The target is a DUF4303 domain-containing protein.

Target sequence: MNEPNWKEAEERLYLESVSAIKQFSAEHANEEICYFAFDSEPYYGYVLLCFDTTENSVMEAKRSAERALNFTAQSIEKGMNWQMANSYMTSANLLPFTNNTGDFKYQGYTQVDFAGWQEFADSDAYPKGYSEDQDYLEGNLSIVFWKVIDRLIRENHFSVLKMASPFFVGYGFHDQDQVLLRIINWGDEEGKM

Starting minibinder sequence: MRRISSREVPFLSPEERKELFEELVDILEKNGLNSEVFSLAMNVAGSMSNSEEAQEILEKFVK

Computed backbone of the complex, before any changes:
């Protein structure tokens, strides 16, 4: 069958990530890094490795919050339900950081290409009970990302970066919100670990 | 309203995370794998104190 070998994808992505983190650290030693994320359209068989700086992330989050406030004000002026408008404004202001690789300073610092994913998605072997879209590929790749991210953290590969505190690690699929899978030095209840 | 963006998850209490995770798993069990629901479940699971157990639960939906 043409289904990707997800274990091989995991190992390859891990090795490429270790290499990319080392190279990025050597090239950007003086930039504080707050976020590492994978970004992918698995139908097209690629994974991007993306880095964001604290400076850029704060700037982009502020810009996003300003857009949300403007939208909320205009919507209230046009008669939108106040509770719904307030909920939208509150959500837009929760994170002081961007959560979208499209706003990262270093989008696609490294690209890892995987052969055969499109052919599998287009084949009769692709599971039909899930969806006609990307759900099966994205679900499997999400688990791959989790295993790689936890291995990178467990083996302390991010420590070569000038890491922010907190430091975010996650992934996203094209045109979707990123998953904030791990937050290093965040704390669960009062901003403490 | 239980519509929560991924950016809100770090600010949930442990009890809220557990409750939300159980709701998302129930949706996946009843309706099958859906990438947006799965991604939010992954986001919640990653921040839970029992994240390894949560990962094992979610892994069953893809294999």
């Amino acid at each position: 069958m043409n289904e990707p070998n997800w274990k091989e994808a995991e190992e390859r992505l891990y090795l490429e990530s270790v290499s990319a983190i080392k190279q990025f650290s050597a090239e950007h030693a003086n930039e504080e890094i707050c976020y590492f994320a994978f970004d992918s359209e698995p139908y097209y068989g690629y994974v991007l490795l993306c880095f964001d700086t604290t400076e850029n992330s704060v700037m982009e989050a502020k810009r996003s919050a300003e857009r949300a406030l403007n939208f909320t004000a205009q919507s209230i002026e046009k008669g939108m339900n106040w509770q719904m408008a307030n909920s939208y404004m509150t959500s837009a202001n929760l994170l002081p950081f961007t959560n979208n690789t499209g706003d990262f300073k270093y989008q696609g610092y490294t690209q890892v290409d995987f052969a055969g994913w499109q052919e599998f998605a287009d084949s009769d072997a692709y599971p039909k009970g899930y969806s006609e879209d990307q759900d099966y590929l994205e679900g499997n790749l999400s688990i791959v990302f989790w295993k790689v991210i936890d291995r990178l953290i467990r083996e302390n590969h991010f420590s070569v970066l000038k890491m922010a505190s907190p430091f975010f690690v996650g992934y996203g699929f094209h045109d979707q919100d990123q998953v904030l899978l791990r937050i290093i030095n965040w704390g669960d209840e009062e901003g403490k670990m | 309203m239980r519509r929560i963006s991924s950016r809100e998850v770090p600010f949930l209490s442990p009890e809220e995370r557990k409750e939300l995770f159980e709701e998302l798993v129930d949706i996946l069990e009843k309706n099958g794998l859906n990438s947006e629901v799965f991604s939010l479940a992954m986001n919640v699971a990653g921040s839970m104190s029992n994240s390894e157990e949560a990962q094992e639960i979610l892994e069953k939906f893809v294999k």

All structures and binding outcomes here are computed predictions, and none has been measured in an experiment.

## Trial 1

Would you expect the binder edits Gly46 to Ser and Val62 to Thr to loosen its hold on the target?

Yes, the predicted hold loosens greatly. Ser46 trades glycine's backbone hydrogen bond to target Arg182 for one to target Leu181, and binder Asn43 loses its bond to target Leu180. Thr62 still meets target Gly139 and Asn140. Either edit could be responsible, and the starting design remains the baseline.

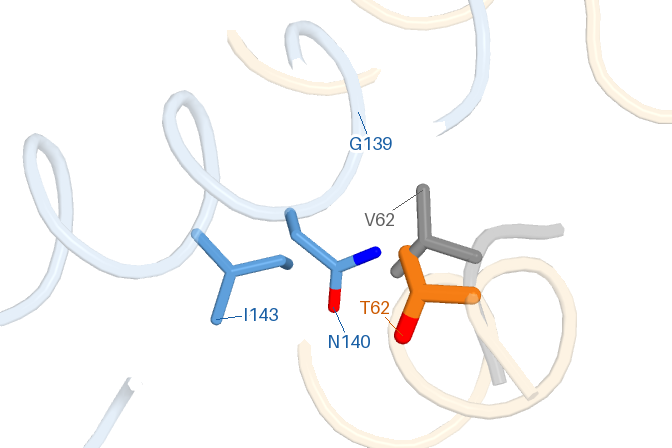
Binder Val62 to Thr, with the old side chain gray, the new one orange, and target Gly139, Asn140 and Ile143 blue. These views use one predicted model apiece and draw its polar contacts as dashes; the text goes by what most predictions agree on, which may be fewer bonds.

## Trial 2

In the model, do Arg7 to Glu and Val62 to Thr tighten or loosen the complex?

They loosen it greatly, and neither is kept. Binder Arg7 lies against target Ala92, Leu95 and Asn99, and reversing its charge may disturb that fit. The variant cannot be placed reliably, so its contacts are unknown.

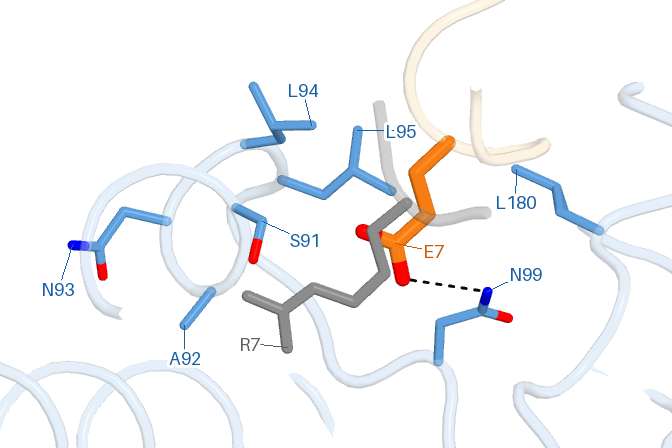
Binder Arg7 to Glu, with target Ala92, Leu95 and Asn99.

## Trial 3

Would Leu33 to Tyr with Phe38 to Leu improve on the baseline?

No, it is a large predicted setback, with no dependable bound position. In the baseline, binder Leu33 rests against target Tyr130 and Asp135, while binder Phe38 covers target Gly139, Ser142 and Ile143. Reshaping either hydrophobic contact could spoil the fit.

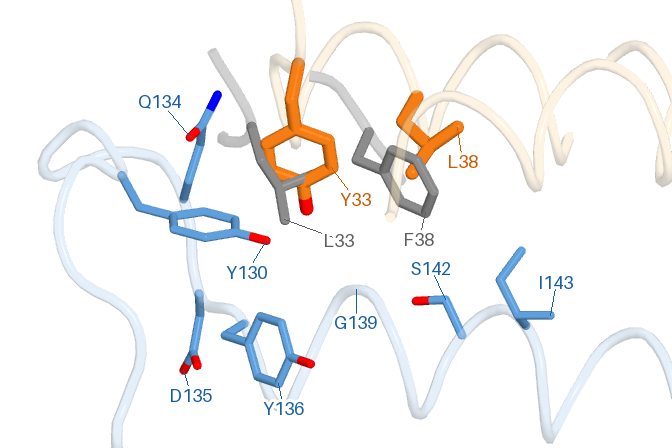
Binder Leu33 to Tyr and Phe38 to Leu, with target Tyr130, Asp135, Gly139 and Ile143.

## Trial 4

Can I order Arg17 to Asn with Val62 to Asn without worrying about losing binding?

No, predicted binding drops sharply, and the binder's placement becomes uncertain. Binder Arg17, in the second helix, has no consistent target contact. Suspicion therefore leans toward the polar replacement for Val62, beside target Gly139 and Asn140.

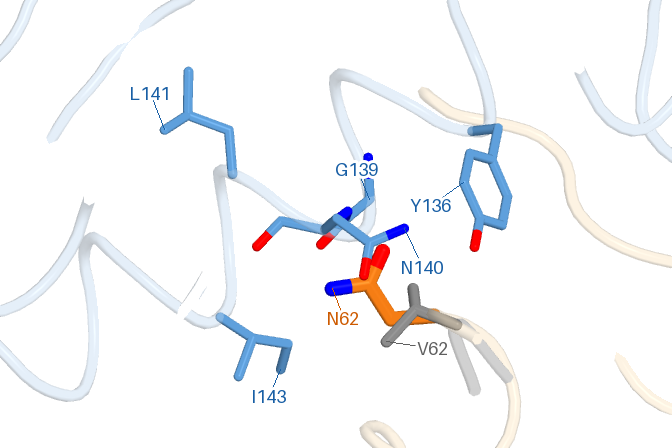
Binder Val62 to Asn, overlaid on the earlier design's pose, with target Gly139, Asn140 and Ile143.

## Trial 5

What would you expect from Ser39 to Trp with Ser51 to Asp?

Expect much weaker binding. The model settles on no clear arrangement. Tryptophan may be too large where binder Ser39 grazes target Phe173, Gln176 and Val179. Aspartate could in principle suit target Arg182, the hydrogen-bond partner of binder Ser51, but both edits are dropped.

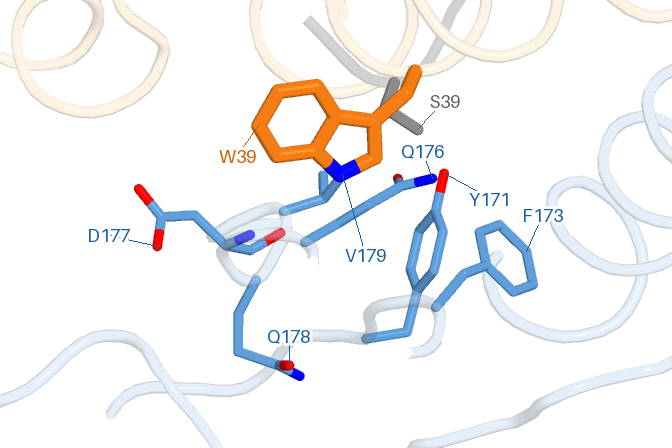
Binder Ser39 to Trp, with target Phe173, Gln176 and Val179.

## Trial 6

What consequence do Met42 to Leu and Asn43 to Ala have for binding?

Predicted binding becomes much stronger, and both edits enter the baseline. In the binder's third helix, Leu42 keeps methionine's contacts with target Ser142, Ile143 and Trp146, loses Tyr171, and hydrogen-bonds through its backbone to Trp146. Ala43 meets target Leu181, while binder Ser6 takes over Asn43's hydrogen bond to the backbone of target Leu180. Compact nonpolar side chains may seat this helix better, though neither edit can be credited alone.

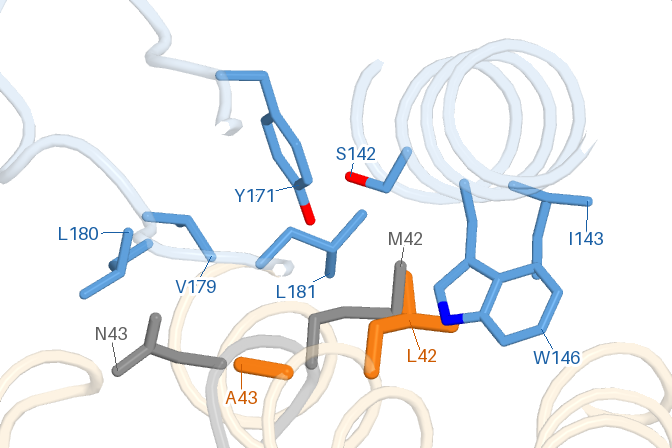
Binder Met42 to Leu and Asn43 to Ala, with target Ile143, Trp146, Leu180 and Leu181.

## Trial 7

Would you expect Val9 to Lys and Phe11 to Leu to loosen the binder's hold?

Yes, the modelled hold loosens greatly, leaving no trustworthy structure of the complex. Binder Val9 makes no lasting target contact, whereas Phe11 sits against target Leu95 and Trp186. Losing the aromatic ring is the likelier cause.

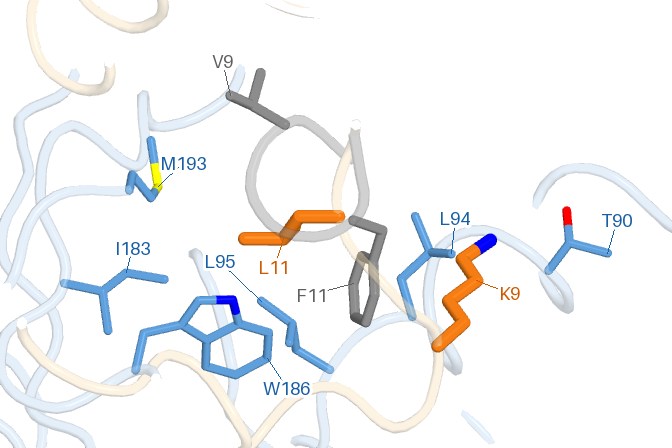
Binder Phe11 to Leu and Val9 to Lys, overlaid on the earlier design's pose, with target Leu94, Leu95 and Trp186.

## Trial 8

In the model, do Arg7 to Ala and Ser47 to Tyr tighten or loosen the complex?

They loosen it. Binder Ala7 still touches target Leu95 but cannot make arginine's hydrogen bonds to the backbone of target Leu95 and Phe97. Binder Tyr47 gives up serine's contact with target Met193 and only skims the strand around target Arg182. Both losses may contribute.

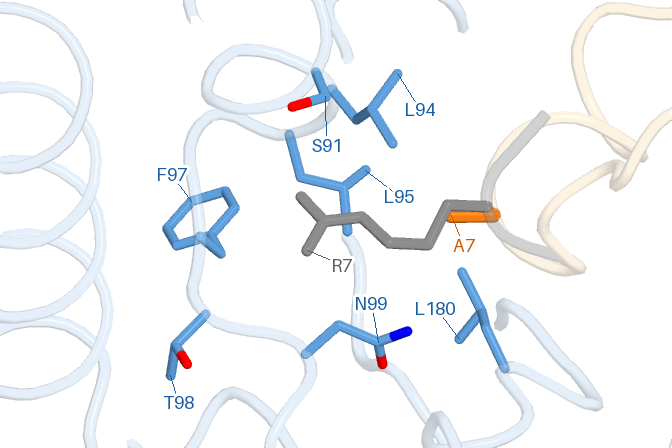
Binder Arg7 to Ala, with target Leu95, Phe97 and Asn99.

## Trial 9

Would swapping the baseline for the Ala45 to Met and Phe61 to Tyr variant improve our hit?

No, it is a predicted setback. Binder Met45 gains contact with target Trp146, and Tyr61, like the phenylalanine before it, hardly reaches target Tyr130. Elsewhere, binder Pro10 loses its hold on target Trp186 and binder Arg7 its bond to target Phe97, which may outweigh the gain.

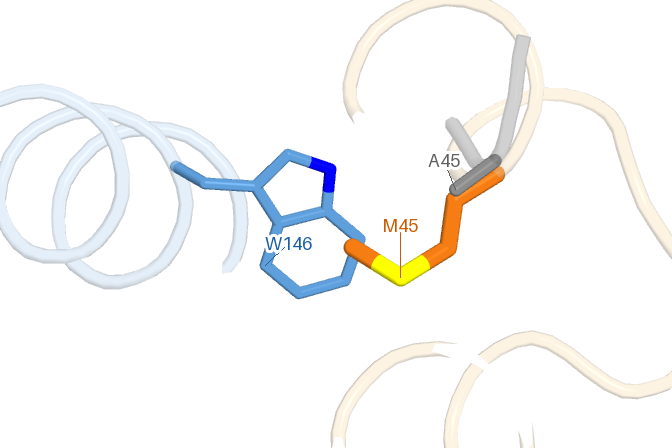
Binder Ala45 to Met, with target Trp146.

## Trial 10

Can I order Phe11 to Tyr with Phe38 to Ile without fear of losing binding?

Yes, binding is predicted to hold about steady, though the baseline stays as it is. Binder Tyr11 keeps the ring contacts with target Leu95 and Trp186 and adds a hydrogen bond to the backbone of target Leu94. Binder Ile38 loses target Ser142 and Ile143 and only brushes Gly139. A gain and a loss may be cancelling.

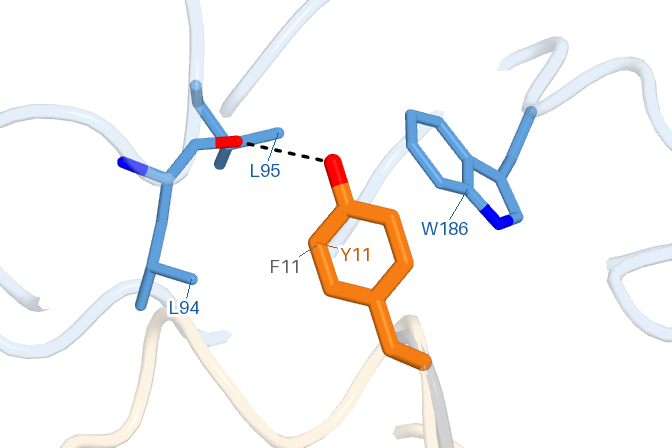
Binder Phe11 to Tyr, with target Leu94, Leu95 and Trp186.

## Trial 11

What would you expect from Phe11 to Tyr with Gln55 to Val?

Expect stronger binding, and both edits join the baseline. Binder Tyr11 again bonds to the backbone of target Leu94. Val55, in the binder's fourth helix, meets target Trp146 as glutamine does, but with a wholly nonpolar side chain. The benefit could come from valine, from tyrosine with binder Phe38 now left in place, or from both.

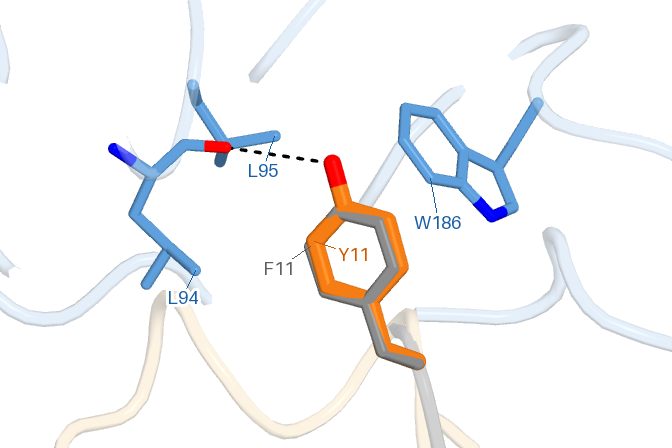
Binder Phe11 to Tyr, beside target Leu94, Leu95 and Trp186.

## Trial 12

What consequence do Ser5 to Lys and Phe38 to Leu have for binding?

Essentially none is predicted, and neither is kept. Binder Lys5 forms a salt bridge with target Asp177, but Leu38 loses target Ile143, and binder Arg7 loses its bonds to the target backbone. Tolerance of Leu38 here hints that binder Tyr33 is the problem in trial 3, although the baselines differ.

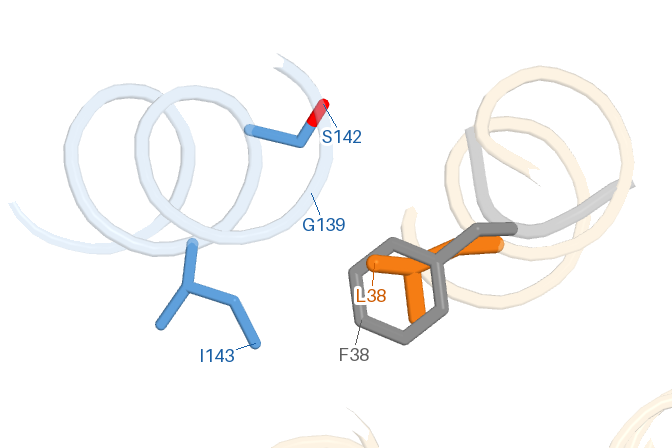
Binder Phe38 to Leu, with target Gly139, Ser142 and Ile143.

## Trial 13

Would you expect Ala43 to Met and Val62 to Leu to loosen the binder's hold?

Yes, the predicted hold is far looser. Binder Leu62 keeps valine's contacts, while Met43 spreads beyond target Leu181 to Val179 and Leu180. Binder Ser6 no longer nestles against target Leu180, and binder Leu42 loses its hydrogen bond to target Trp146. Extra bulk at either position may unsettle a close fit.

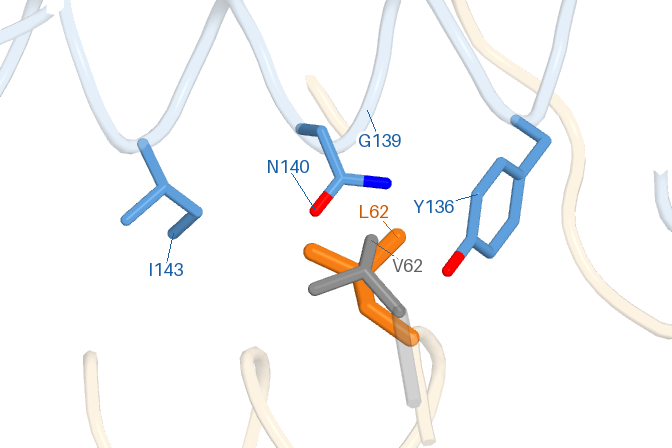
Binder Val62 to Leu, with target Tyr136, Gly139 and Asn140.

## Trial 14

In the model, do Ser5 to Lys and Val62 to Thr tighten or loosen the complex?

They loosen it. Binder Lys5 again pairs with target Asp177 while binder Arg7 loses its hydrogen bonds, and Thr62 lacks valine's backbone bond to target Tyr136. Since Lys5 also appears in the neutral trial 12, threonine is the likelier culprit.

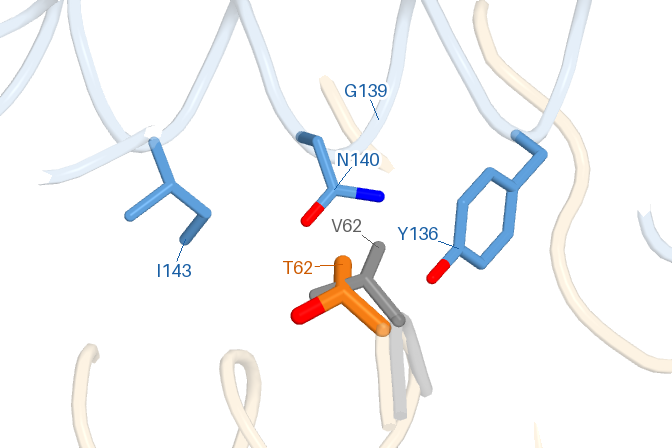
Binder Val62 to Thr, with target Tyr136, Gly139 and Asn140.

## Trial 15

Would Arg7 to Glu with Val62 to Thr improve on the current baseline?

No, it is a computed setback. Binder Glu7 hydrogen-bonds to target Asn99 instead of the backbone of target Leu95 and Phe97, and Thr62 again lacks the bond to target Tyr136. The pair costs less than in trial 2, perhaps because the rest of the interface is now better anchored.

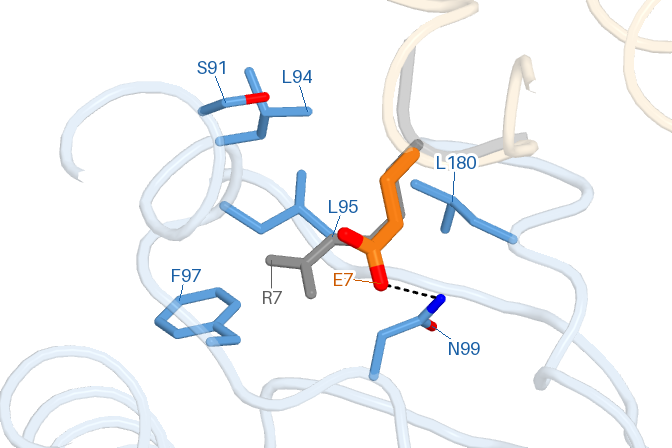
Binder Arg7 to Glu, with target Leu95, Phe97 and Asn99.

## Trial 16

Can I order Arg7 to Glu with Gly46 to Ser without worrying about losing binding?

Yes, predicted binding stays about level, and the baseline is unchanged. Binder Glu7 again bonds to target Asn99. Ser46 hydrogen-bonds to target Trp146 and touches Leu181, contacts that binder Leu42 and Ala43 give up. Each edit fares worse when paired with Thr62, which again implicates threonine, though Ser46 might be offsetting a cost of Glu7.

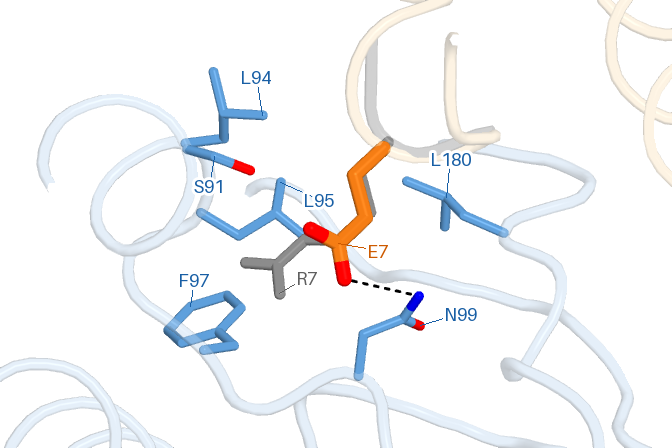
Binder Arg7 to Glu, with target Leu94, Leu95 and Asn99.

## Trial 17

What would you expect from Leu42 to Ile with Ser51 to Glu?

Expect weaker binding, so neither is kept. Binder Ile42 still touches target Trp146 but loses the hydrogen bond to it, along with target Ser142 and Ile143, perhaps because it branches nearer the backbone. Binder Glu51 gains a hydrogen bond to target Trp146 and a salt bridge with target Arg182, yet sits near the like charge of target Asp150. Either edit could be responsible.

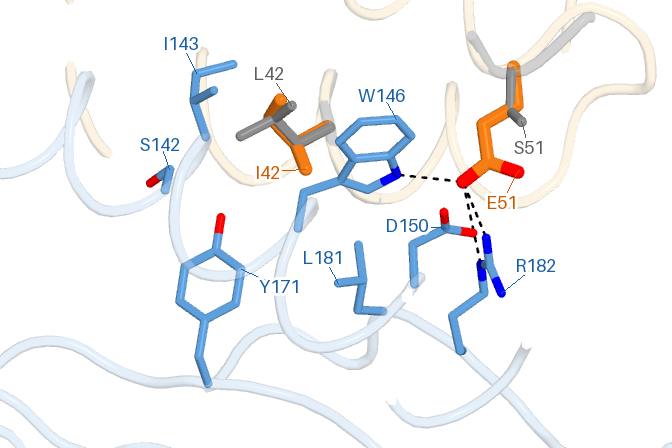
Binder Leu42 to Ile and Ser51 to Glu, with target Ile143, Trp146, Asp150 and Arg182.

## The resulting design

Which design comes out best?

The design from trial 11 does, with predicted binding far better than the start. It carries Phe11 to Tyr, Met42 to Leu, Asn43 to Ala and Gln55 to Val.

Final sequence: MRRISSREVPYLSPEERKELFEELVDILEKNGLNSEVFSLALAVAGSMSNSEEAVEILEKFVK

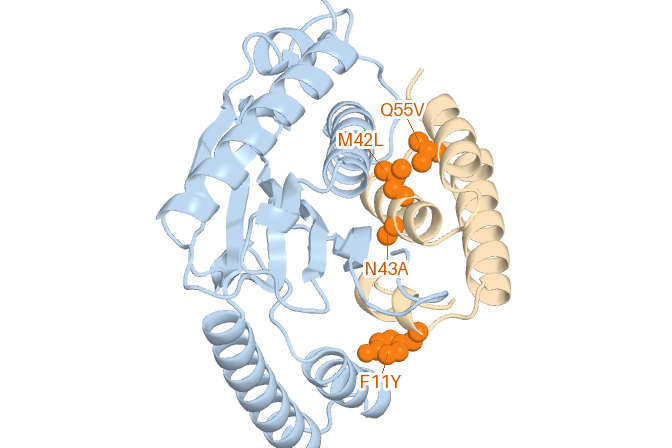
The whole final complex, with the target pale blue, the binder pale orange, and side chains that differ from the start as orange spheres.

What does this target want from a binder?

The predictions favor close-fitting nonpolar side chains along the target helix that carries Gly139, Ile143 and Trp146: binder Phe38, Leu42, Val55 and Val62, with a small Ala43 against target Leu181 nearby. They also favor an aromatic ring at binder position 11, against target Leu95 and Trp186, where tyrosine adds a hydrogen bond.

Polar contacts border these patches. Binder Ser6 and Arg7 bond to the target backbone, though position 7, like 38, tolerates some substitution. Binder Ser35 bonds to target Asp135 and Glu138, and binder Glu59 pairs with target Lys147, but no trial edits either position.

The predictions argue most consistently against replacing binder Val62, since every variant with Thr, Asn or Leu there does worse. They also discourage Leu at binder position 11, Ala at 7, Ile at 42, acidic residues at 51, and large side chains at 33, 39, 43, 45 and 47. Because every trial pairs two edits, each of these single-position preferences remains an inference.